# Shaping a minibinder against clostridial NusG

The surface covered by our binder combined a hydrophobic patch, formed by strands, loops and a helix, with several charged side chains. It belonged to the transcription antitermination protein NusG from Clostridia. All structures and outcomes here were computed predictions, not laboratory measurements.

The target: MMNIKWYVLYVNTGQEHAVAEQLRHRGFDAVVPIENKLIRSKGKWITQPHILFDGYVFVRMDYEWSKYYVFKGIPHIIRLLGGGTSPIPLTDKESEFILTLSELLKTPSVLKFTDDGYETVSGFLAENKDKIVKVQKRYKKATVKITLASEPTELTVSFTEQMPEQTAD

The starting minibinder, 80 residues long: DGVEDDIDENERKLRKLLKELEGKSADEVMRRVREFLRKYKNHGKFLILALQARRLVDKHPKWKDSPEFKKASEKLFSIQ

Structure prediction before any mutation:
Amino acid sequence: MMNIKWYVLYVNTGQEHAVAEQLRHRGFDAVVPIENKLIRSKGKWITQPHILFDGYVFVRMDYEWSKYYVFKGIPHIIRLLGGGTSPIPLTDKESEFILTLSELLKTPSVLKFTDDGYETVSGFLAENKDKIVKVQKRYKKATVKITLASEPTELTVSFTEQMPEQTAD
Amino acid sequence: DGVEDDIDENERKLRKLLKELEGKSADEVMRRVREFLRKYKNHGKFLILALQARRLVDKHPKWKDSPEFKKASEKLFSIQ
Repeated sequence: MMNIKWYVLYVNTGQEHAVAEQLRHRGFDAVVPIENKLIRSKGKWITQPHILFDGYVFVRMDYEWSKYYVFKGIPHIIRLLGGGTSPIPLTDKESEFILTLSELLKTPSVLKFTDDGYETVSGFLAENKDKIVKVQKRYKKATVKITLASEPTELTVSFTEQMPEQTAD
Repeated sequence: DGVEDDIDENERKLRKLLKELEGKSADEVMRRVREFLRKYKNHGKFLILALQARRLVDKHPKWKDSPEFKKASEKLFSIQ
């Protein structure tokens, strides 16, 4: 019976996608979680991908020692978290959280502004509307208050604006 | 020997912190770990270090069999 779990590779910062591609070429299921953020560039709002876990690549595998030797042959892999002898797999809960967060952040949330405020239409902000503490329409950012590692923390994420329907014209 | 050359500097600082906290209560250890984590503005580094801290506490010879430490460490990787 196979024992497939997610593992964490520590890699040189800036090389995450390159490492993931090398792993995929060798038949591994590798993921680099991203958030697609809105930034203002030359007077326009553009979508820019940002790596959520700088310096880390996630690999789904049935780990055995022979795979550690493959990793040593790939440039920019610094180490397998926990070492090759007894690597640290993610628990199912930990992997679900990381991958779910990445999935929700791939597409910016959508807000619709009204005379009375705003409505959460879709995405991370809709799933967490009761936690929203700040909305900055000008900057297309919203802040939610969540608890990470037992600490209240604020996560600021991008949104796009759903425009009101055009009146009859 | 080669392990230290492969370890992330942030992980090395975390290991040093946990060594300094040997003999302290679960509440004190977790308070200090959370203080350490708060300085990381990058959500990815924060979460990865929380995962590492949980693992290091769970494997610690003096803490691994303590229900208090186990319950406290389980909070290091959660969203609410």

At the start, the binder's third helix laid Phe46, Leu47, Ile48 and Leu51 across the target's Phe53, Tyr56, Leu90, Phe97 and Leu148. Salt bridges joined binder Glu11 to target Arg79, binder Arg34 and Arg38 to target Glu151, and binder Arg54 to target Glu94. Each trial made one mutation in the parent, meaning the best binder up to that point.

## 1. Lys59Arg

Lys59Arg, in the third helix, scored about level with the parent. The lysine had only grazed target Ile88, and arginine lay more fully against it, to no evident benefit. Lysine stayed.

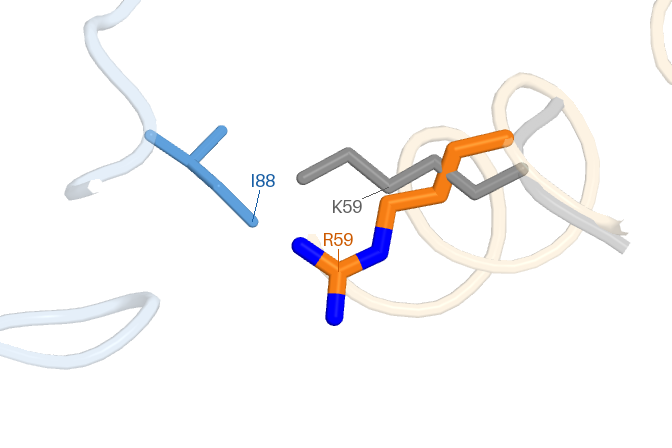
Lys59Arg beside target Ile88, with the old side chain in gray, the new one in orange and the target in blue. Dashes in these pictures mark polar contacts in a single prediction; some don't hold up in repeat predictions, and the text doesn't count them.

## 2. Lys75Ala

In the fourth helix, Lys75Ala made no real difference to the score and was set aside. A backbone hydrogen bond with target Ser150 gave way to a faint contact with Ala149, so the lysine seemed dispensable.

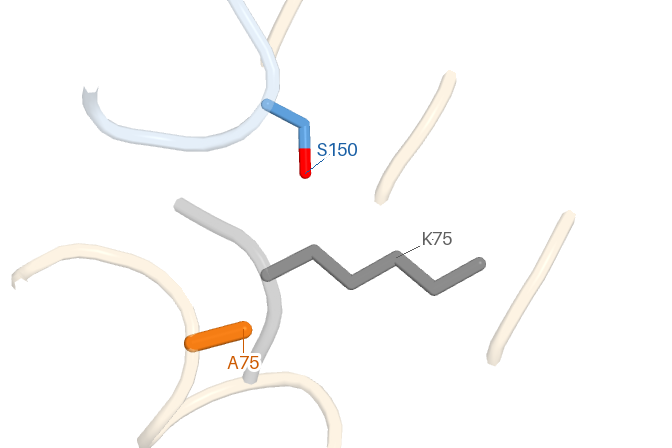
Lys75Ala with target Ser150.

## 3. Asp5Phe

Asp5Phe, in the loop before the first helix, was superior by the score and became the parent. Aspartate had made no lasting contact, whereas the ring brushed target Tyr56. The binder also shifted, giving up some contacts and gaining hydrogen bonds to target Asp54, Ser150 and Thr153. That resettling may have mattered more than the ring's light touch.

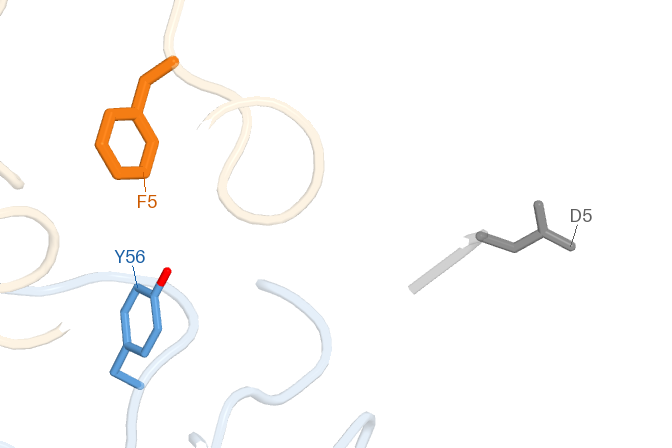
Asp5Phe near target Tyr56, with the old binder laid onto the new pose.

## 4. Gln52Leu

By the score, Gln52Leu was far superior, and it was carried forward. This third-helix glutamine had skimmed target Leu81, while leucine settled against target Ile88. A nonpolar side chain probably suited those greasy neighbours better than an amide, which is costly to remove from water.

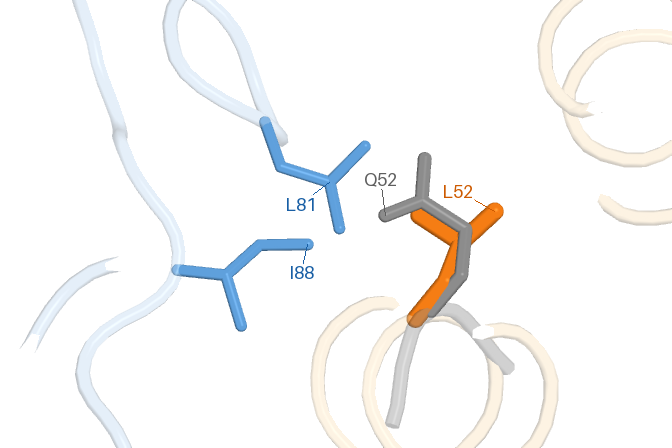
Gln52Leu with target Leu81 and Ile88.

## 5. Arg54Asp

Arg54Asp, on the same helix, was far inferior by the score. Arginine had formed a salt bridge with target Glu94, hydrogen-bonded to the backbone of Pro89 and leaned on Thr91. With aspartate, the binder could not be placed reliably. A short acid presumably could not make those links and might have repelled the glutamate.

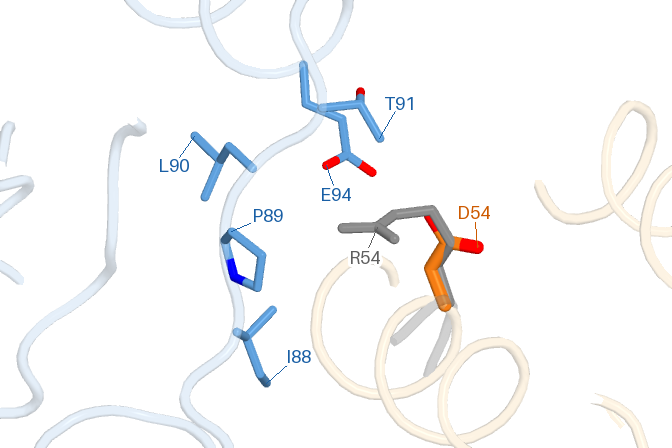
Arg54Asp laid onto the parent's pose, with target Pro89, Thr91 and Glu94.

## 6. Leu37Met

The second-helix mutation Leu37Met scored as far inferior. Both side chains just reached target Ala149, so the local contact explained little. Nearby, however, binder Arg34 lost its hydrogen bond to target Ser150 and its salt bridge with Glu151, a possible indirect cost.

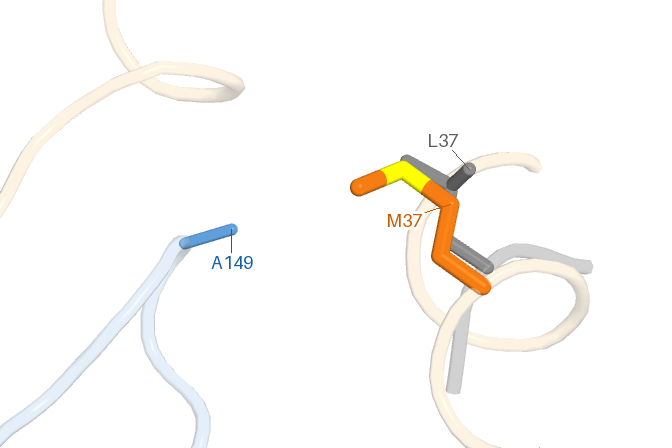
Leu37Met beside target Ala149.

## 7. Ser78Tyr

Ser78Tyr, in the binder's tail, proved far inferior by the score. Tyrosine, like serine, made only glancing contact with target Thr147, Leu148 and Ala149. Meanwhile binder Arg34 lost the same two links, and binder Phe46 left target Glu151, suggesting that the added bulk disturbed the fit.

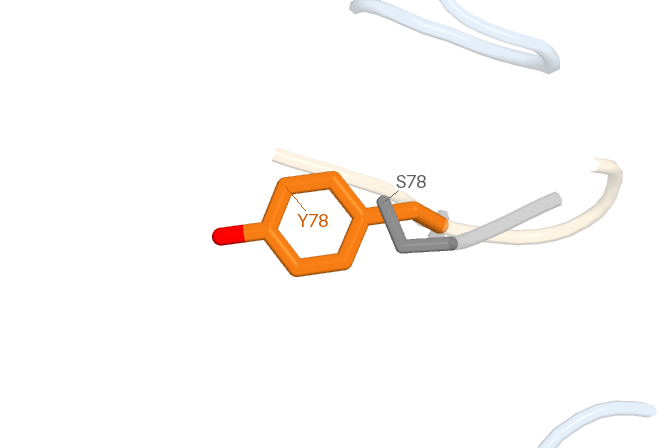
Ser78Tyr, with no target residue close enough to be drawn.

## 8. Phe46Trp

With Phe46Trp, in the third helix, the score was far inferior to the parent's. Phenylalanine had rested against target Leu148 and Glu151, and the variant found no dependable binding position. The larger ring system may simply not have fitted.

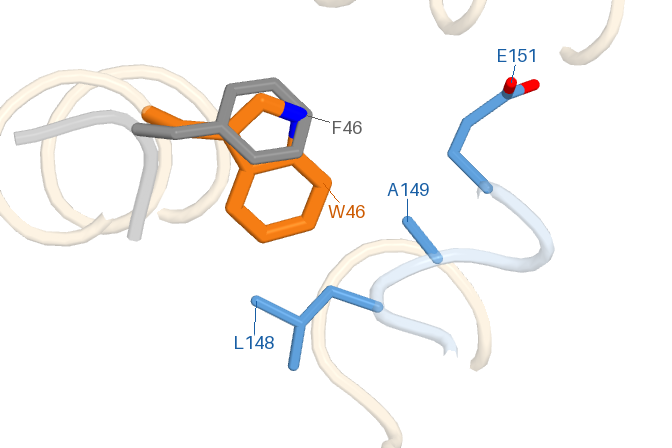
Phe46Trp with target Leu148, Ala149 and Glu151.

## 9. Leu51Arg

Further along that helix, Leu51Arg was far inferior by the score. Leucine had nestled against target Leu90 and Glu94; with arginine, the arrangement of the complex became uncertain. Despite the nearby glutamate, this largely nonpolar site probably could not accommodate a long, charged side chain.

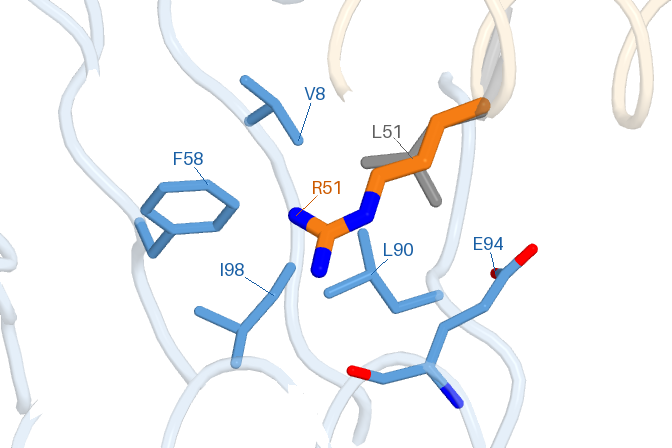
Leu51Arg laid onto the parent's pose, among target Val8, Phe58, Leu90, Glu94 and Ile98.

## 10. Arg54Ser

Arg54Ser came out far inferior on the score. Without the arginine's links to target Pro89, Thr91 and Glu94, no trustworthy pose emerged. Serine is neutral, so repulsion alone could not explain both results at this position. The arginine's reach and positive charge were probably needed.

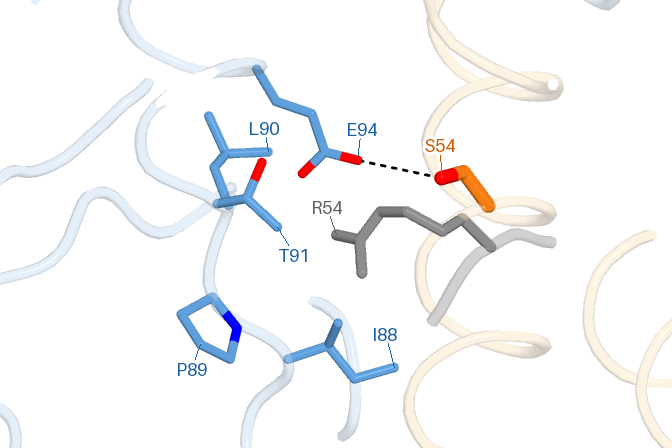
Arg54Ser with target Pro89, Thr91 and Glu94.

## 11. Phe77Leu

The score rated Phe77Leu, in the fourth helix, far inferior. In the parent the ring lay against target Ala149, and leucine left the binder's placement in doubt. Hydrophobicity alone was apparently not enough, and the ring's size or flatness may have mattered.

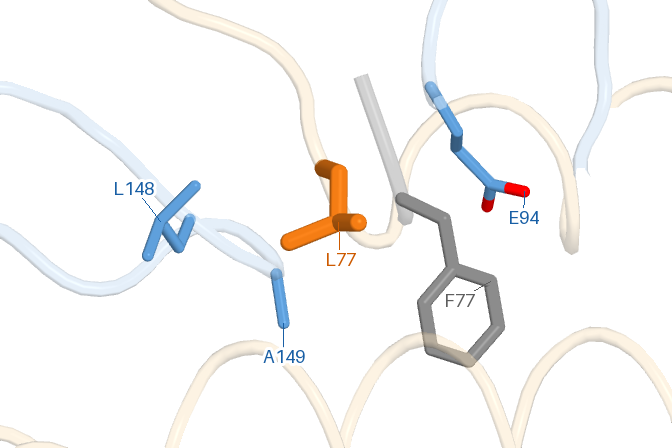
Phe77Leu laid onto the parent's pose, with target Glu94, Leu148 and Ala149.

## 12. Arg55Gly

Arg55Gly, in the third helix, was superior by the score and gave us a new parent. Arginine had lain across target Ile88 and Pro89, whereas glycine scarcely reached Ile88. Elsewhere, binder Arg15 gained a hydrogen bond to the backbone of target Gly82. Glycine usually destabilizes a helix, but removing bulk here perhaps let the binder sit better.

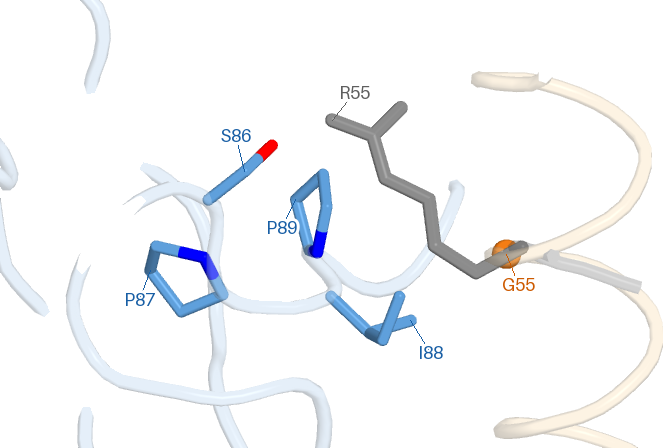
Arg55Gly beside target Ser86, Pro87, Ile88 and Pro89.

## 13. Leu76Phe

Leu76Phe, in the fourth helix, roughly tied with the parent and was not kept. The contact with target Ala149 and the hydrogen bonds to Ser150 survived, and the new residue also pressed against that serine. Those bonds used the binder's backbone, which may explain the tolerance.

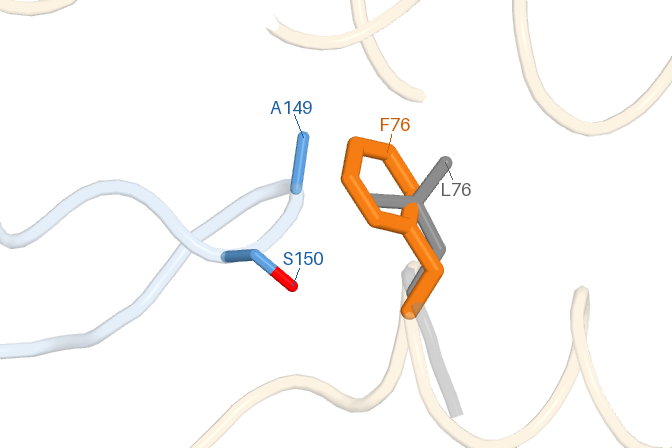
Leu76Phe with target Ala149 and Ser150.

## 14. Glu11Thr

In the first helix, Glu11Thr was inferior by the score. Glutamate had paired with target Arg79, but the short, neutral threonine held no stable contact. Losing that salt bridge was a likely cause, although binder Arg34 also lost its bonds to target Ser150 and Glu151.

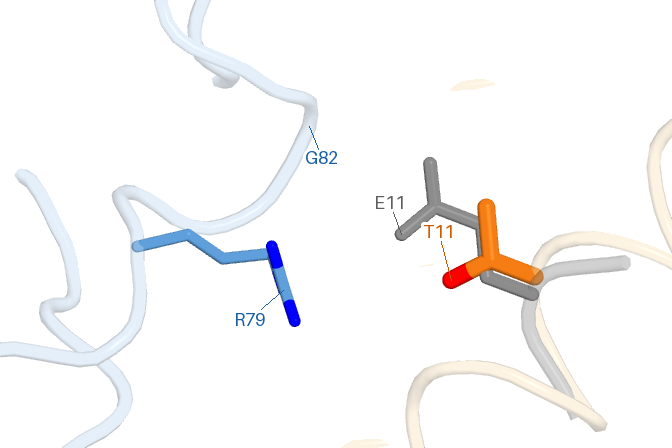
Glu11Thr with target Arg79 and Gly82.

## 15. Ile7Met

Ile7Met, on the same helix, scored as inferior to the parent. Isoleucine had fitted against target Tyr10, Tyr56 and Leu81, while methionine only skimmed Tyr56, Arg79 and Leu81. The branched shape seemed a closer match, though binder Arg34 again lost its bonds.

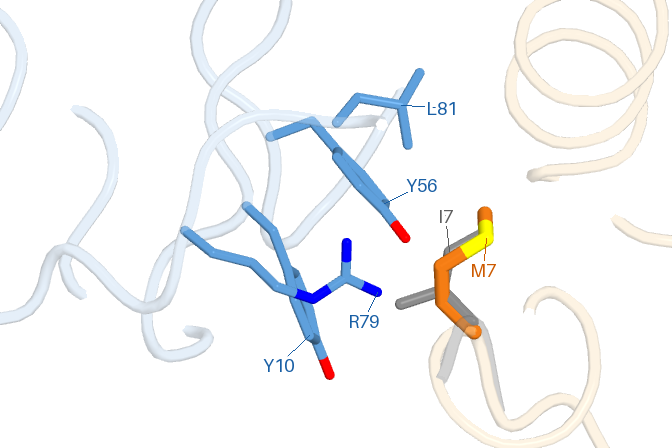
Ile7Met among target Tyr10, Tyr56, Arg79 and Leu81.

## 16. Leu51Ile

Leu51Ile left the score essentially unchanged, and the parent stood. Isoleucine preserved the contacts with target Leu90 and Glu94. Taken with the arginine result, this suggested that modest size and nonpolar character counted for more here than exact branching.

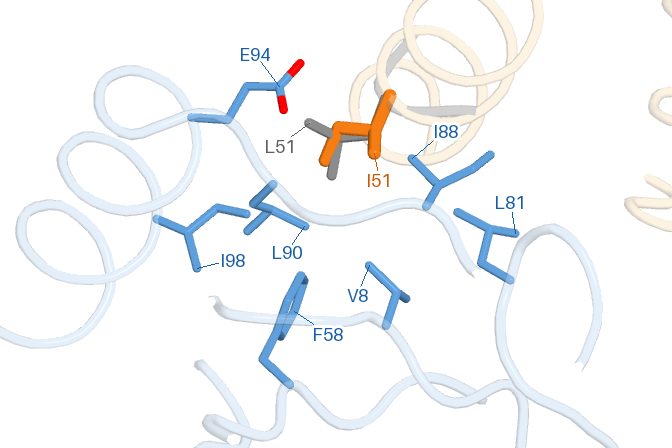
Leu51Ile among target residues including Phe58, Leu90, Glu94 and Ile98.

## What the target wanted

The best design carried Asp5Phe, Gln52Leu and Arg55Gly. It was far superior to the start by the score, and its interface was predicted with confidence.

Its sequence: DGVEFDIDENERKLRKLLKELEGKSADEVMRRVREFLRKYKNHGKFLILALLARGLVDKHPKWKDSPEFKKASEKLFSIQ

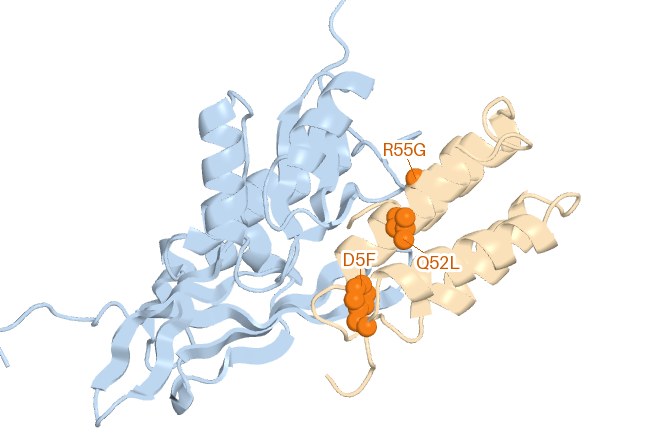
The whole final complex, with the target in pale blue, the binder in pale orange and the side chains that differ from the start as orange spheres.

The predictions favored a nonpolar core on the binder's third helix: phenylalanine at 46, leucine or isoleucine at 51, and leucine at 52, which ended up against target Leu81. Binder Leu47 and Ile48 covered target Phe53 but were never varied. Beyond that core, binder Ile7 and Phe77 were preferred to their replacements, as were phenylalanine over aspartate at 5 and glycine over arginine at 55, the last two perhaps indirectly.

They also favored complementary charges, with binder Arg54 facing target Glu94 and binder Glu11 facing target Arg79. Binder Arg34 was never mutated, but its bridge to target Glu151 vanished in several inferior variants and so looked worth protecting.

For predicted binding, the things to avoid were shortening and neutralizing the salt-bridging side chains, placing a charge at binder position 51, adding bulk at 46 or 78, removing the ring at 77, and trading the branched residues at 7 or 37 for methionine.